# Nanobody substitutions against an SRA1/Sec31 domain-containing protein

Target, an SRA1/Sec31 domain-containing protein from fabids, possibly a single domain: MSHQKSVITTLTRLFNETSEALGGARANPGKKREIEDNSRKIGALFAKLNSGDISRNAADKLVQLCQALDNGDFGTALQIQVLLTTSEWDECNFWLATLKRMIKTRQNVRL

Starting nanobody (VHH): EVQLVESGGGLVQPGGSLRLSCAASGRTLSEGETGWYRQAPGKGRELVAGILGDDSLNGYADSVKGRFTISRDNAKNTLYLQMNSLRPEDTAVYYCAFNVRGGFALGEGARTYWGQGTLVTVSS

Structure prediction before any mutation:
């Protein structure tokens, strides 16, 4: 239960930071569509987390991915995204590309 | 204005092989997510294989792992599906799909471009 809440918190931060990198309220129409799609895909993941409709293997990898993000370790986060893609594809494909793109976008932002 | 044209379907015996092609125009396939979907008679469209942005990461449905290989030729702007060890249950219309920054969709929400489909029939 606390792990699901931690994943939601971390991915919400990733979404917000990615949205700002895309321009936020000032994003051009193409970037706004990307922000909206990111929101929809991450929202679908959150619905599955909240309902418990996610396999243990996928949930464990998401926890590890979020721990890496919290530590600023984007390389490890991307490696775990690869594991989700190769081992949990049928369950996760709806949001996997979006997750990869947001991590890469965040990785390229200098704070 | 994005156009996707599939080819390579046909009738094949179980255990046979086919190679599907999807020629794209209007956008470069490496700009987004590309994949192959299939729809068997009376069933919904399912994602069979996908390439996540670049060529370095491919995903496959469990039902086709080890038998199908997705690839993309960026110079020809063409997506391929090599299908080996074909089974009767692989019989379907196969569609290629492309989404600029929208991931893999099941036909709703994201701006997904679809080809017209190519029929694959696996029957003795």
């Amino acid at each position: 239960m606390s792990h699901q809440k931690s994943v939601i918190t971390t991915l919400t931060r990733l979404f917000n930071e990615t949205s700002e990198a895309l321009g936020g309220a000032r994003a051009n129409p193409g970037k706004k569509r990307e922000i909206e799609d990111n929101s929809r895909k991450i929202g679908a993941l959150f619905a599955k987390l909240n309902s418990g409709d996610i396999s243990r293997n996928a949930a464990d990898k998401l926890v590890q991915l979020c721990q890496a993000l919290d530590n600023g370790d984007f390389g490890t986060a991307l490696q775990i995204q690869v594991l989700l893609t190769t081992s949990e594809w049928d369950e996760c494909n709806f949001w996997l590309a979006t997750l990869k793109r947001m991590i890469k976008t965040r990785q390229n932002v200098r704070l | 204005e994005v156009q996707l044209v599939e080819s390579g379907g046909g009738l094949v015996q179980p255990g046979g092989s086919l190679r599907l092609s999807c020629a794209a125009s209007g956008r470069t396939l490496s700009e987004g997510e590309t994949g192959w979907y299939r729809q068997a008679p009376g069933k919904g469209r399912e994602l069979v294989a996908g390439i996540l942005g670049d060529d370095s990461l491919n995903g496959y449905a469990d039902s086709v792992k080890g038998r199908f290989t997705i690839s993309r030729d960026n110079a020809k702007n063409t997506l391929y599906l090599q299908m080996n060890s074909l089974r009767p249950e692989d019989t379907a219309v196969y569609y290629c799909a492309f989404n600029v920054r929208g991931g893999f969709a099941l036909g709703e929400g994201a701006r997904t471009y679809w080809g017209q489909g190519t029929l694959v029939t696996v029957s003795s």

The site was mostly helical. On the target, a charged stretch from Arg33 to Lys41 lay beside a largely uncharged surface formed by Val82, Thr85, Trp89, Leu96 and Ala97, with Lys100, Arg101 and Lys104 nearby. Residues are numbered sequentially along each chain, not by an antibody scheme.

All structures and binding effects described here were computed, not measured. Each variant was made from the baseline, meaning the best design up to that point, and was compared with it.

## 1. Threonine 34 to methionine

The binder's Thr34, in CDR1, had no stable contact with the target. Replacing it with methionine was predicted to impair binding, and the variant could not be placed reliably on the target. No lost contact explains this, though the longer side chain may have disturbed the nanobody itself.

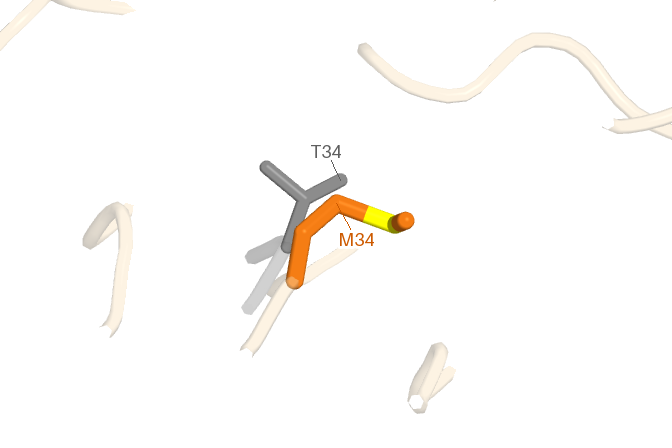
Threonine 34 to methionine, with the old side chain gray and the new one orange; target residues, blue in these close-ups, are too distant to appear here. Each close-up shows one of several predicted models, with close polar atoms joined by dashes; the description keeps to bonds found in a majority of the models.

## 2. Phenylalanine 104 to lysine

In CDR3, the binder's Phe104 rested against the target's Trp89 and Ala97. Lysine here was predicted to impair binding severely, leaving no dependable model of the complex. A flexible, charged chain is probably a poor replacement for an aromatic ring on this nonpolar patch.

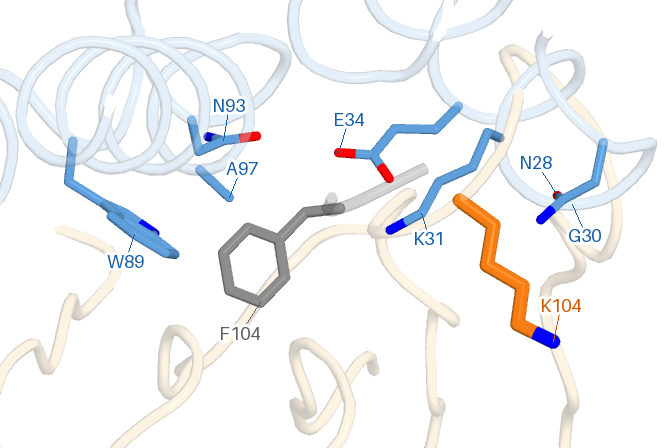
Phenylalanine 104 to lysine, overlaid on the baseline pose near target Trp89, Asn93 and Ala97.

## 3. Leucine 57 to isoleucine

Leu57 of the binder's CDR2 lay against the target's Val82 and Thr85. Its isomer isoleucine was predicted to impair binding greatly, and the docking became uncertain. Both residues are hydrophobic, so exact shape may have mattered, but the contacts do not explain so large an effect.

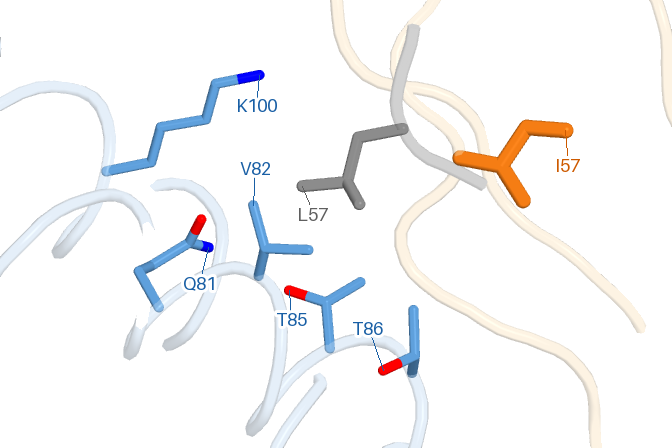
Leucine 57 to isoleucine, overlaid on the baseline pose beside target Val82, Thr85 and Thr86.

## 4. Leucine 52 to phenylalanine, leucine 57 to proline

The binder's Leu52, also in CDR2, touched the target's Thr85, Trp89, Leu96, Ala97 and Lys100, with a backbone hydrogen bond to the last. Leu57 touched target Val82 and Thr85. Together, the substitutions were predicted to impair binding, and no trustworthy pose emerged. Proline restricts the backbone and may have distorted the loop, although its effect cannot be separated from that of phenylalanine.

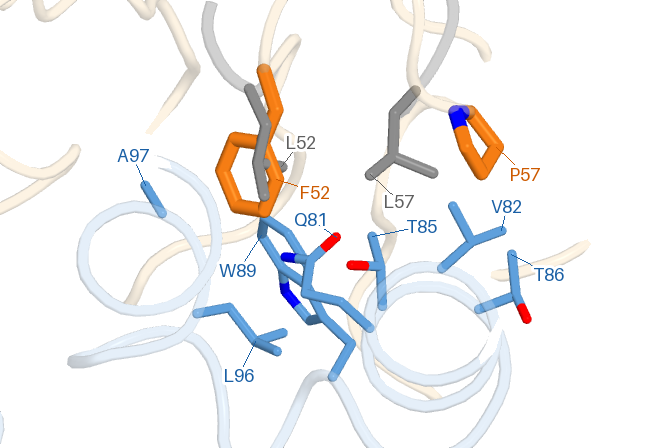
Leucine 52 to phenylalanine and leucine 57 to proline, with target Val82, Thr85, Trp89 and Leu96.

## 5. Arginine 101 to leucine, alanine 105 to aspartate

The binder's Arg101, in CDR3, formed a salt bridge with the target's Glu34 and a backbone hydrogen bond with the target's own Arg101, while sitting near the like charge of target Lys31. Binder Ala105 had no lasting contact. This pair was predicted to improve binding greatly, and both substitutions entered the baseline.

Leu101 kept the backbone bond and lay along the target's Arg33, Glu34 and Asp37. Asp105 formed salt bridges with target Arg40 and Lys41 and touched Phe94, despite the nearby negative charge of Asp37. Binder Glu33 lost its salt bridge to target Arg101. The new charge pairs and the removal of a positive charge from among basic residues may both have helped.

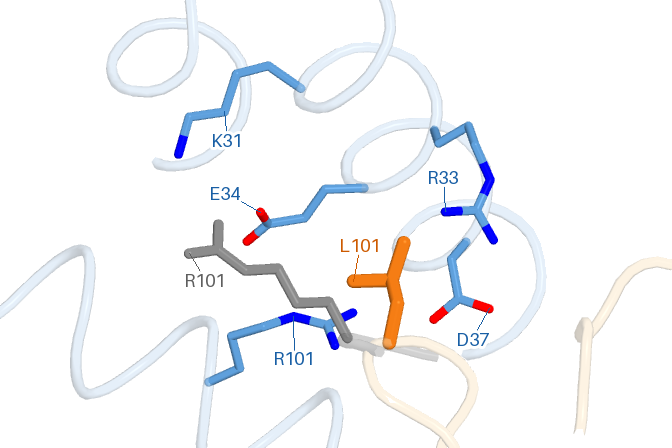
Arginine 101 to leucine, among target Lys31, Arg33, Glu34, Asp37 and Arg101.

## 6. Glycine 50 to alanine, aspartate 105 to serine

The binder's Gly50, in CDR2, grazed the target's Trp89, while Asp105 paired with target Arg40 and Lys41. The prediction was that these substitutions would impair binding badly, and the model settled on no clear arrangement. Serine cannot form salt bridges and alanine may have crowded the tryptophan, so either could have been responsible.

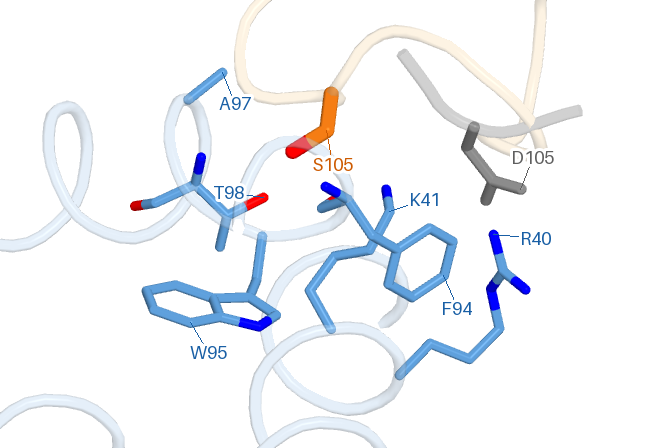
Aspartate 105 to serine, overlaid on the baseline pose near target Arg40, Lys41 and Phe94.

## 7. Leucine 52 to aspartate

In this baseline, binder Leu52 contacted the target's Trp89 and Ala97 and made a backbone hydrogen bond to Lys100. Aspartate was predicted to impair binding sharply. It formed a salt bridge with target Lys100, and binder Asp54 gained bridges to target Lys100 and Lys104, but the nonpolar contacts at position 52 disappeared. Extra charge pairs apparently could not make up for uncovering the hydrophobic surface.

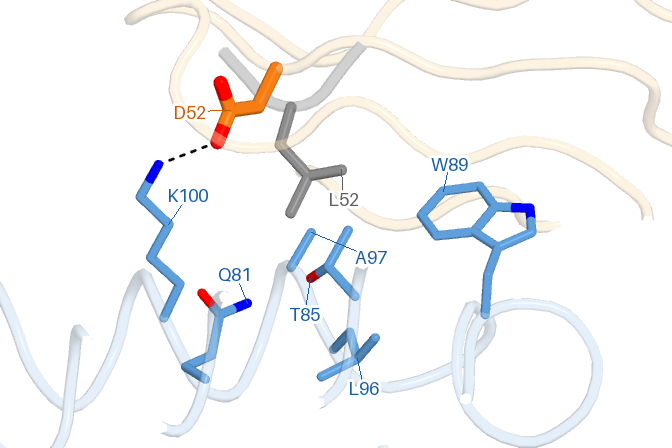
Leucine 52 to aspartate, with target Trp89, Leu96, Ala97 and Lys100.

## 8. Glycine 59 to aspartate

Gly59 in the binder's CDR2 made only faint contact with the target's Thr85 and Trp89. With aspartate there, binding was predicted to be heavily impaired and the nanobody's position was unresolved. The glycine may have allowed a close approach that left little room for a side chain, especially a charged one.

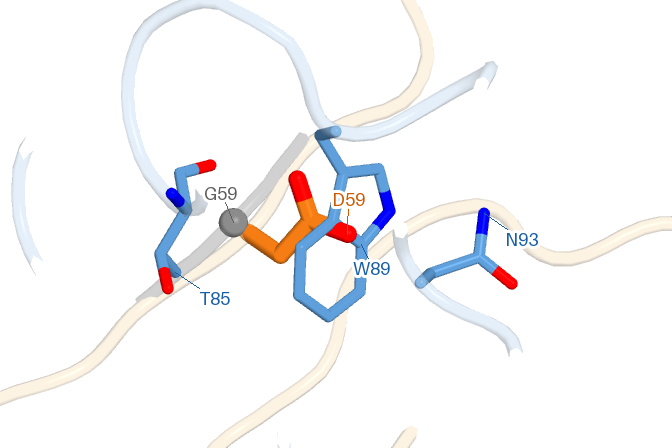
Glycine 59 to aspartate, overlaid on the baseline pose beside target Thr85, Trp89 and Asn93.

## 9. Aspartate 55 to tyrosine, leucine 57 to valine

The binder's Asp55, in CDR2, made salt bridges to the target's Lys100 and Lys104, and Leu57 met target Val82 and Thr85. Predicted binding was essentially unchanged, and the baseline stayed as it was. Tyr55 leaned on target Val82 and Lys100, while Val57 touched Val82, Thr85 and Thr86. New packing may have offset the lost bridges. Valine branches next to the backbone as isoleucine does, so branching alone is unlikely to explain variant 3.

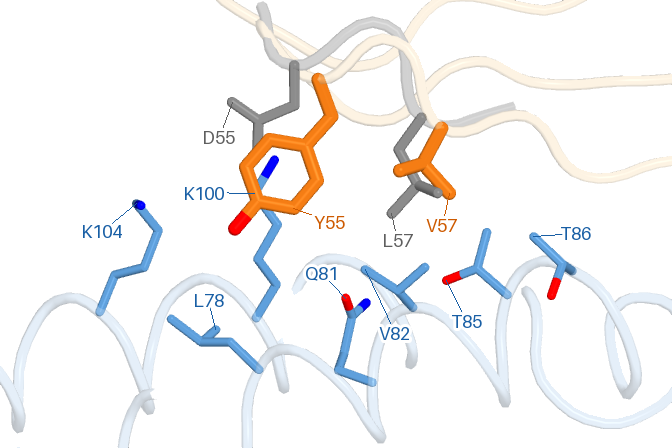
Aspartate 55 to tyrosine and leucine 57 to valine, with target Val82, Thr85, Thr86, Lys100 and Lys104.

## 10. Asparagine 58 to threonine, leucine 101 to tyrosine

Binder Asn58, in CDR2, brushed the target's Thr85 and Thr86. Leu101 lay along target Arg33, Glu34 and Asp37, with its backbone bond to target Arg101. The two substitutions were predicted to improve binding and were carried forward.

Thr58 remained a marginal contact, and Tyr101 lay against target Glu34 while keeping the backbone bond. Binder Glu33 regained its salt bridge to target Arg101, whereas Asp55 lost its bridge to target Lys104. A ring with a polar tip may suit this charged surface, but the contacts give no clear explanation and neither substitution was tested alone.

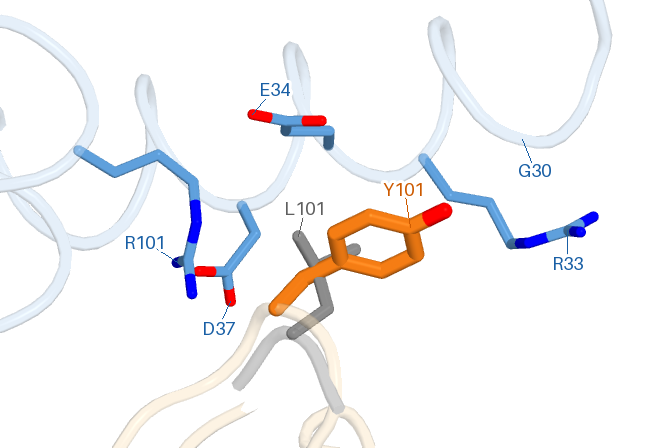
Leucine 101 to tyrosine, near target Arg33, Glu34, Asp37 and Arg101.

## 11. Leucine 52 to lysine, tyrosine 101 to alanine

The binder's Leu52 now covered the target's Trp89, Leu96 and Ala97, while Tyr101 touched target Glu34 and bonded through the backbone to target Arg101. Changing both was predicted to impair binding drastically, with no reliable placement. Lysine would bring a charge onto a nonpolar patch beside target Lys100, and alanine would remove most of a contacting side chain. Both are plausible causes.

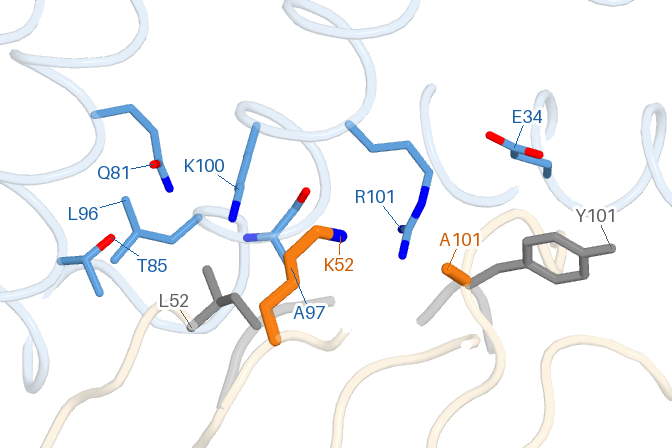
Leucine 52 to lysine and tyrosine 101 to alanine, overlaid on the baseline pose with target Glu34, Leu96, Ala97, Lys100 and Arg101.

## 12. Tyrosine 101 to phenylalanine, aspartate 105 to phenylalanine

Binder Tyr101 contacted the target's Glu34 and Arg101, and Asp105 bridged to target Arg40 and Lys41. Phenylalanine at both positions was predicted to impair binding markedly. Phe101 touched only target Arg101, without the backbone bond, and Phe105 found no stable partner. Binder Gly102 also lost its backbone hydrogen bond to target Lys41, and Phe104 came away from target Trp89. Removing the polar groups seems to have loosened much of CDR3, though the share due to each substitution is unknown.

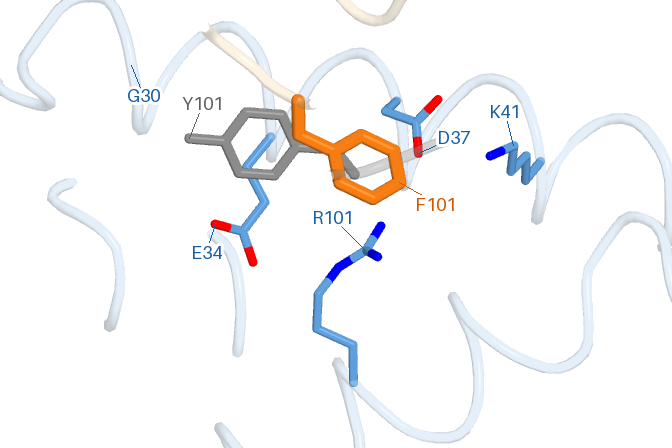
Tyrosine 101 to phenylalanine, with target Glu34, Asp37, Lys41 and Arg101.

## 13. Valine 100 to glutamine, glycine 102 to lysine

These two CDR3 residues of the binder made backbone hydrogen bonds, Val100 to the target's Arg101 and Gly102 to its Lys41. The variant was predicted to impair binding severely and gave no credible complex. Such bonds depend on loop shape, which either substitution could have altered. Lysine may also have been repelled by target Lys41.

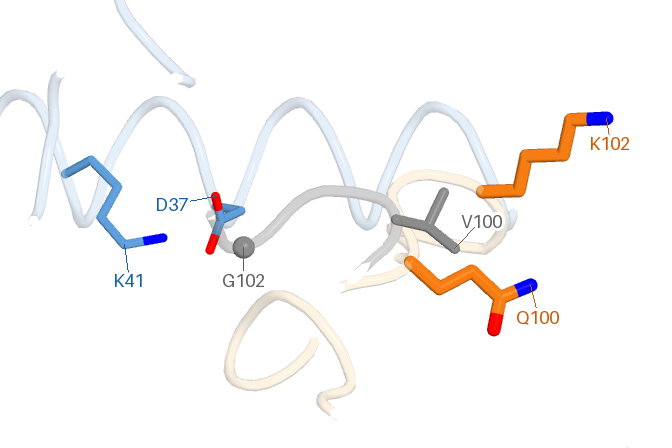
Valine 100 to glutamine and glycine 102 to lysine, overlaid on the baseline pose near target Asp37 and Lys41.

## 14. Glycine 109 to tyrosine, arginine 111 to lysine

Further along the binder's CDR3, Gly109 skimmed the target's Arg40 and Arg111 skimmed its Arg33. The substitutions made little difference to predicted binding and were not kept. Tyr109 rested on target Arg40, Lys111 had no persistent contact, and binder Asp55 recovered its bridge to target Lys104. These positions probably lay at the rim, where an added contact counted for little.

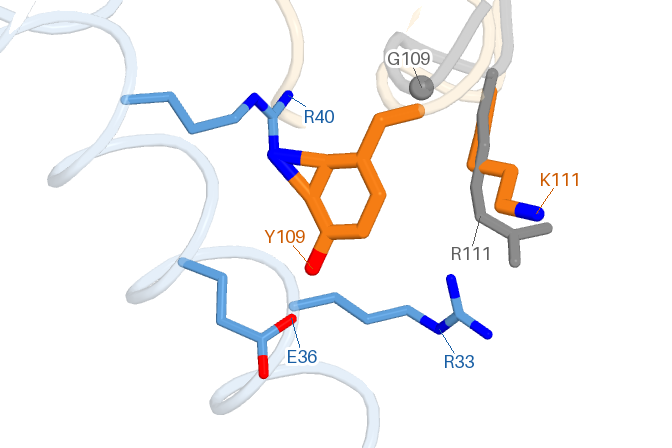
Glycine 109 to tyrosine and arginine 111 to lysine, with target Arg33, Glu36 and Arg40.

## 15. Glycine 59 to phenylalanine, glycine 102 to aspartate

Binder Gly59 lightly touched the target's Thr85 and Trp89, and Gly102 made its backbone bond to target Lys41. Replacing both was predicted to impair binding greatly, leaving the pose in doubt. Each position had now received two very different side chains with similar results. That suggests a need for glycine's small size or flexibility, although Gly102 was never changed alone.

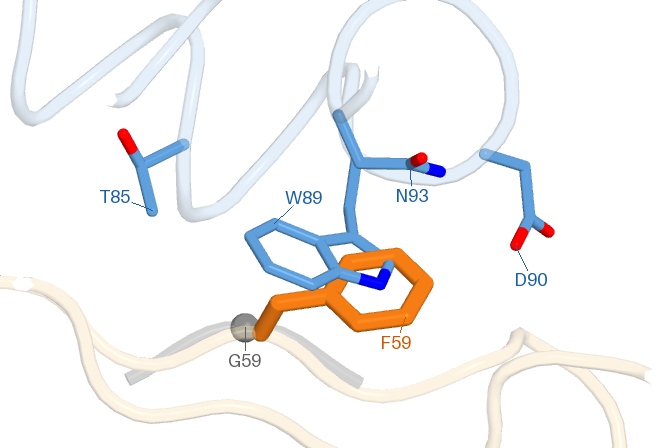
Glycine 59 to phenylalanine, overlaid on the baseline pose beside target Thr85, Trp89, Asp90 and Asn93.

## 16. Leucine 52 to glycine, alanine 110 to tyrosine

The binder's Leu52 sat on the target's Trp89, Leu96 and Ala97, while Ala110 in CDR3 just reached target Arg40. Binding was predicted to be strongly impaired by this pair, and no convincing docking was found. Glycine would leave the hydrophobic patch uncovered, a likely cost, though the bulk of Tyr110 may also have interfered.

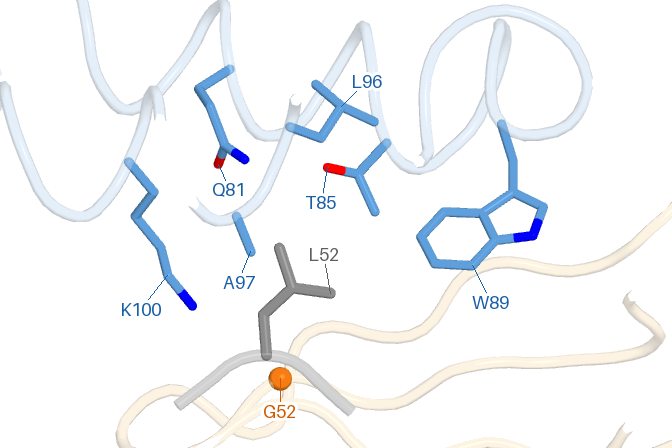
Leucine 52 to glycine, with target Thr85, Trp89, Leu96, Ala97 and Lys100.

## 17. Glycine 109 to arginine

Binder Gly109 had only a glancing contact with the target's Arg40. Arginine was predicted to impair binding substantially, and the nanobody could not be positioned with confidence. Since tyrosine had been tolerated here in variant 14, size alone is an unlikely cause. Repulsion from target Arg33 and Arg40 fits better.

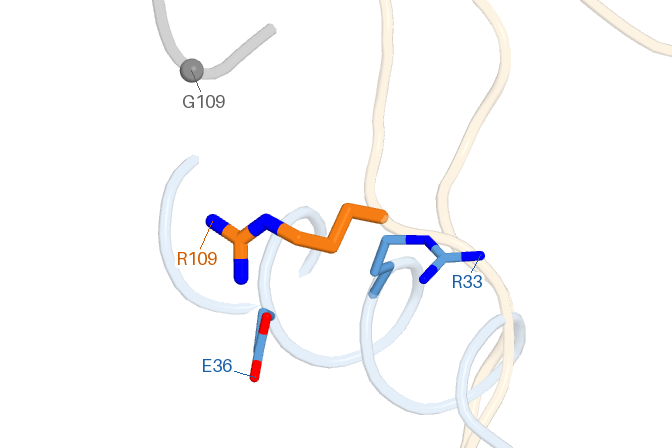
Glycine 109 to arginine, overlaid on the baseline pose near target Arg33 and Glu36.

## 18. Leucine 52 to tyrosine

The binder's Leu52 made nonpolar contacts with the target's Trp89, Leu96 and Ala97. Tyrosine was predicted to improve binding, and this variant became the baseline.

Tyr52 lay against target Thr85, Trp89, Ala97 and Lys100 and formed hydrogen bonds with Gln81 and Thr85. Binder Asp54 gained a salt bridge to target Lys100, while Glu33 lost its bridge to target Arg101. The ring probably preserved the hydrophobic cover while the hydroxyl reached polar partners at the edge. Phenylalanine in variant 4 lacked that hydroxyl, but the accompanying proline clouds the comparison.

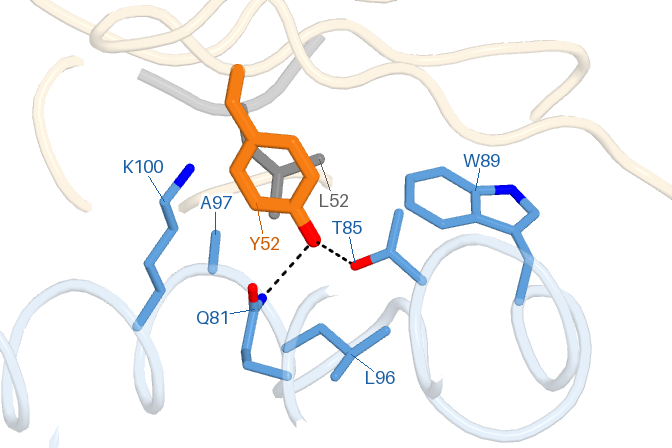
Leucine 52 to tyrosine, with target Gln81, Thr85, Trp89, Ala97 and Lys100.

## The resulting design

The best design overall came from variant 18: EVQLVESGGGLVQPGGSLRLSCAASGRTLSEGETGWYRQAPGKGRELVAGIYGDDSLTGYADSVKGRFTISRDNAKNTLYLQMNSLRPEDTAVYYCAFNVYGGFDLGEGARTYWGQGTLVTVSS

It differed from the start by leucine 52 to tyrosine, asparagine 58 to threonine, arginine 101 to tyrosine and alanine 105 to aspartate. Together these were predicted to improve binding greatly, and the interface was modelled with confidence.

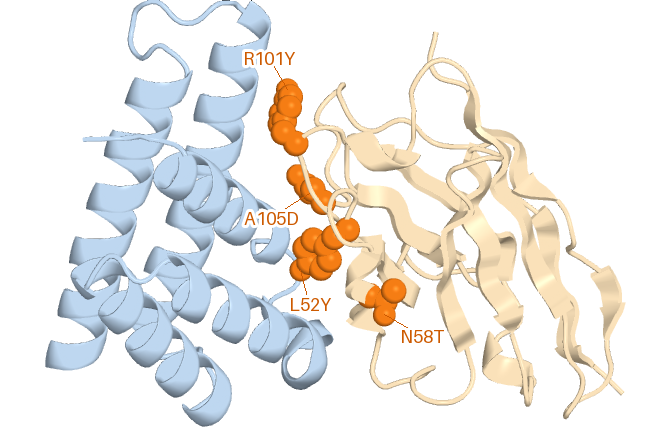
The whole final complex, with the target pale blue, the binder pale orange and the side chains that differ from the start as orange spheres.

## What this target wants from a binder

The predictions favored hydrophobic cover for the surface around the target's Trp89. Binder position 52 did best with tyrosine, which also hydrogen-bonded to target Gln81 and Thr85. Phenylalanine was preferred to lysine at 104, and leucine to isoleucine at 57. The framework contributed too, with binder Leu47 on target Trp89 and Asn93, though it was never varied.

Around that surface, the predictions favored acidic binder residues facing the target's basic ones: Asp105 at Arg40 and Lys41, and Asp54 and Asp55 near Lys100 and Lys104. Asp55 appeared replaceable, at least alongside valine 57. Binder position 101 fared best as tyrosine, lying along target Arg33, Glu34 and Asp37 with a backbone bond to Arg101, although it was only ever changed in pairs.

The predictions argued against burying charge at binder positions 52 or 104, placing arginine at 109, and replacing Gly59. With less certainty, because the evidence came from paired substitutions, they also favored keeping Gly50, Gly102 and the charge of Asp105.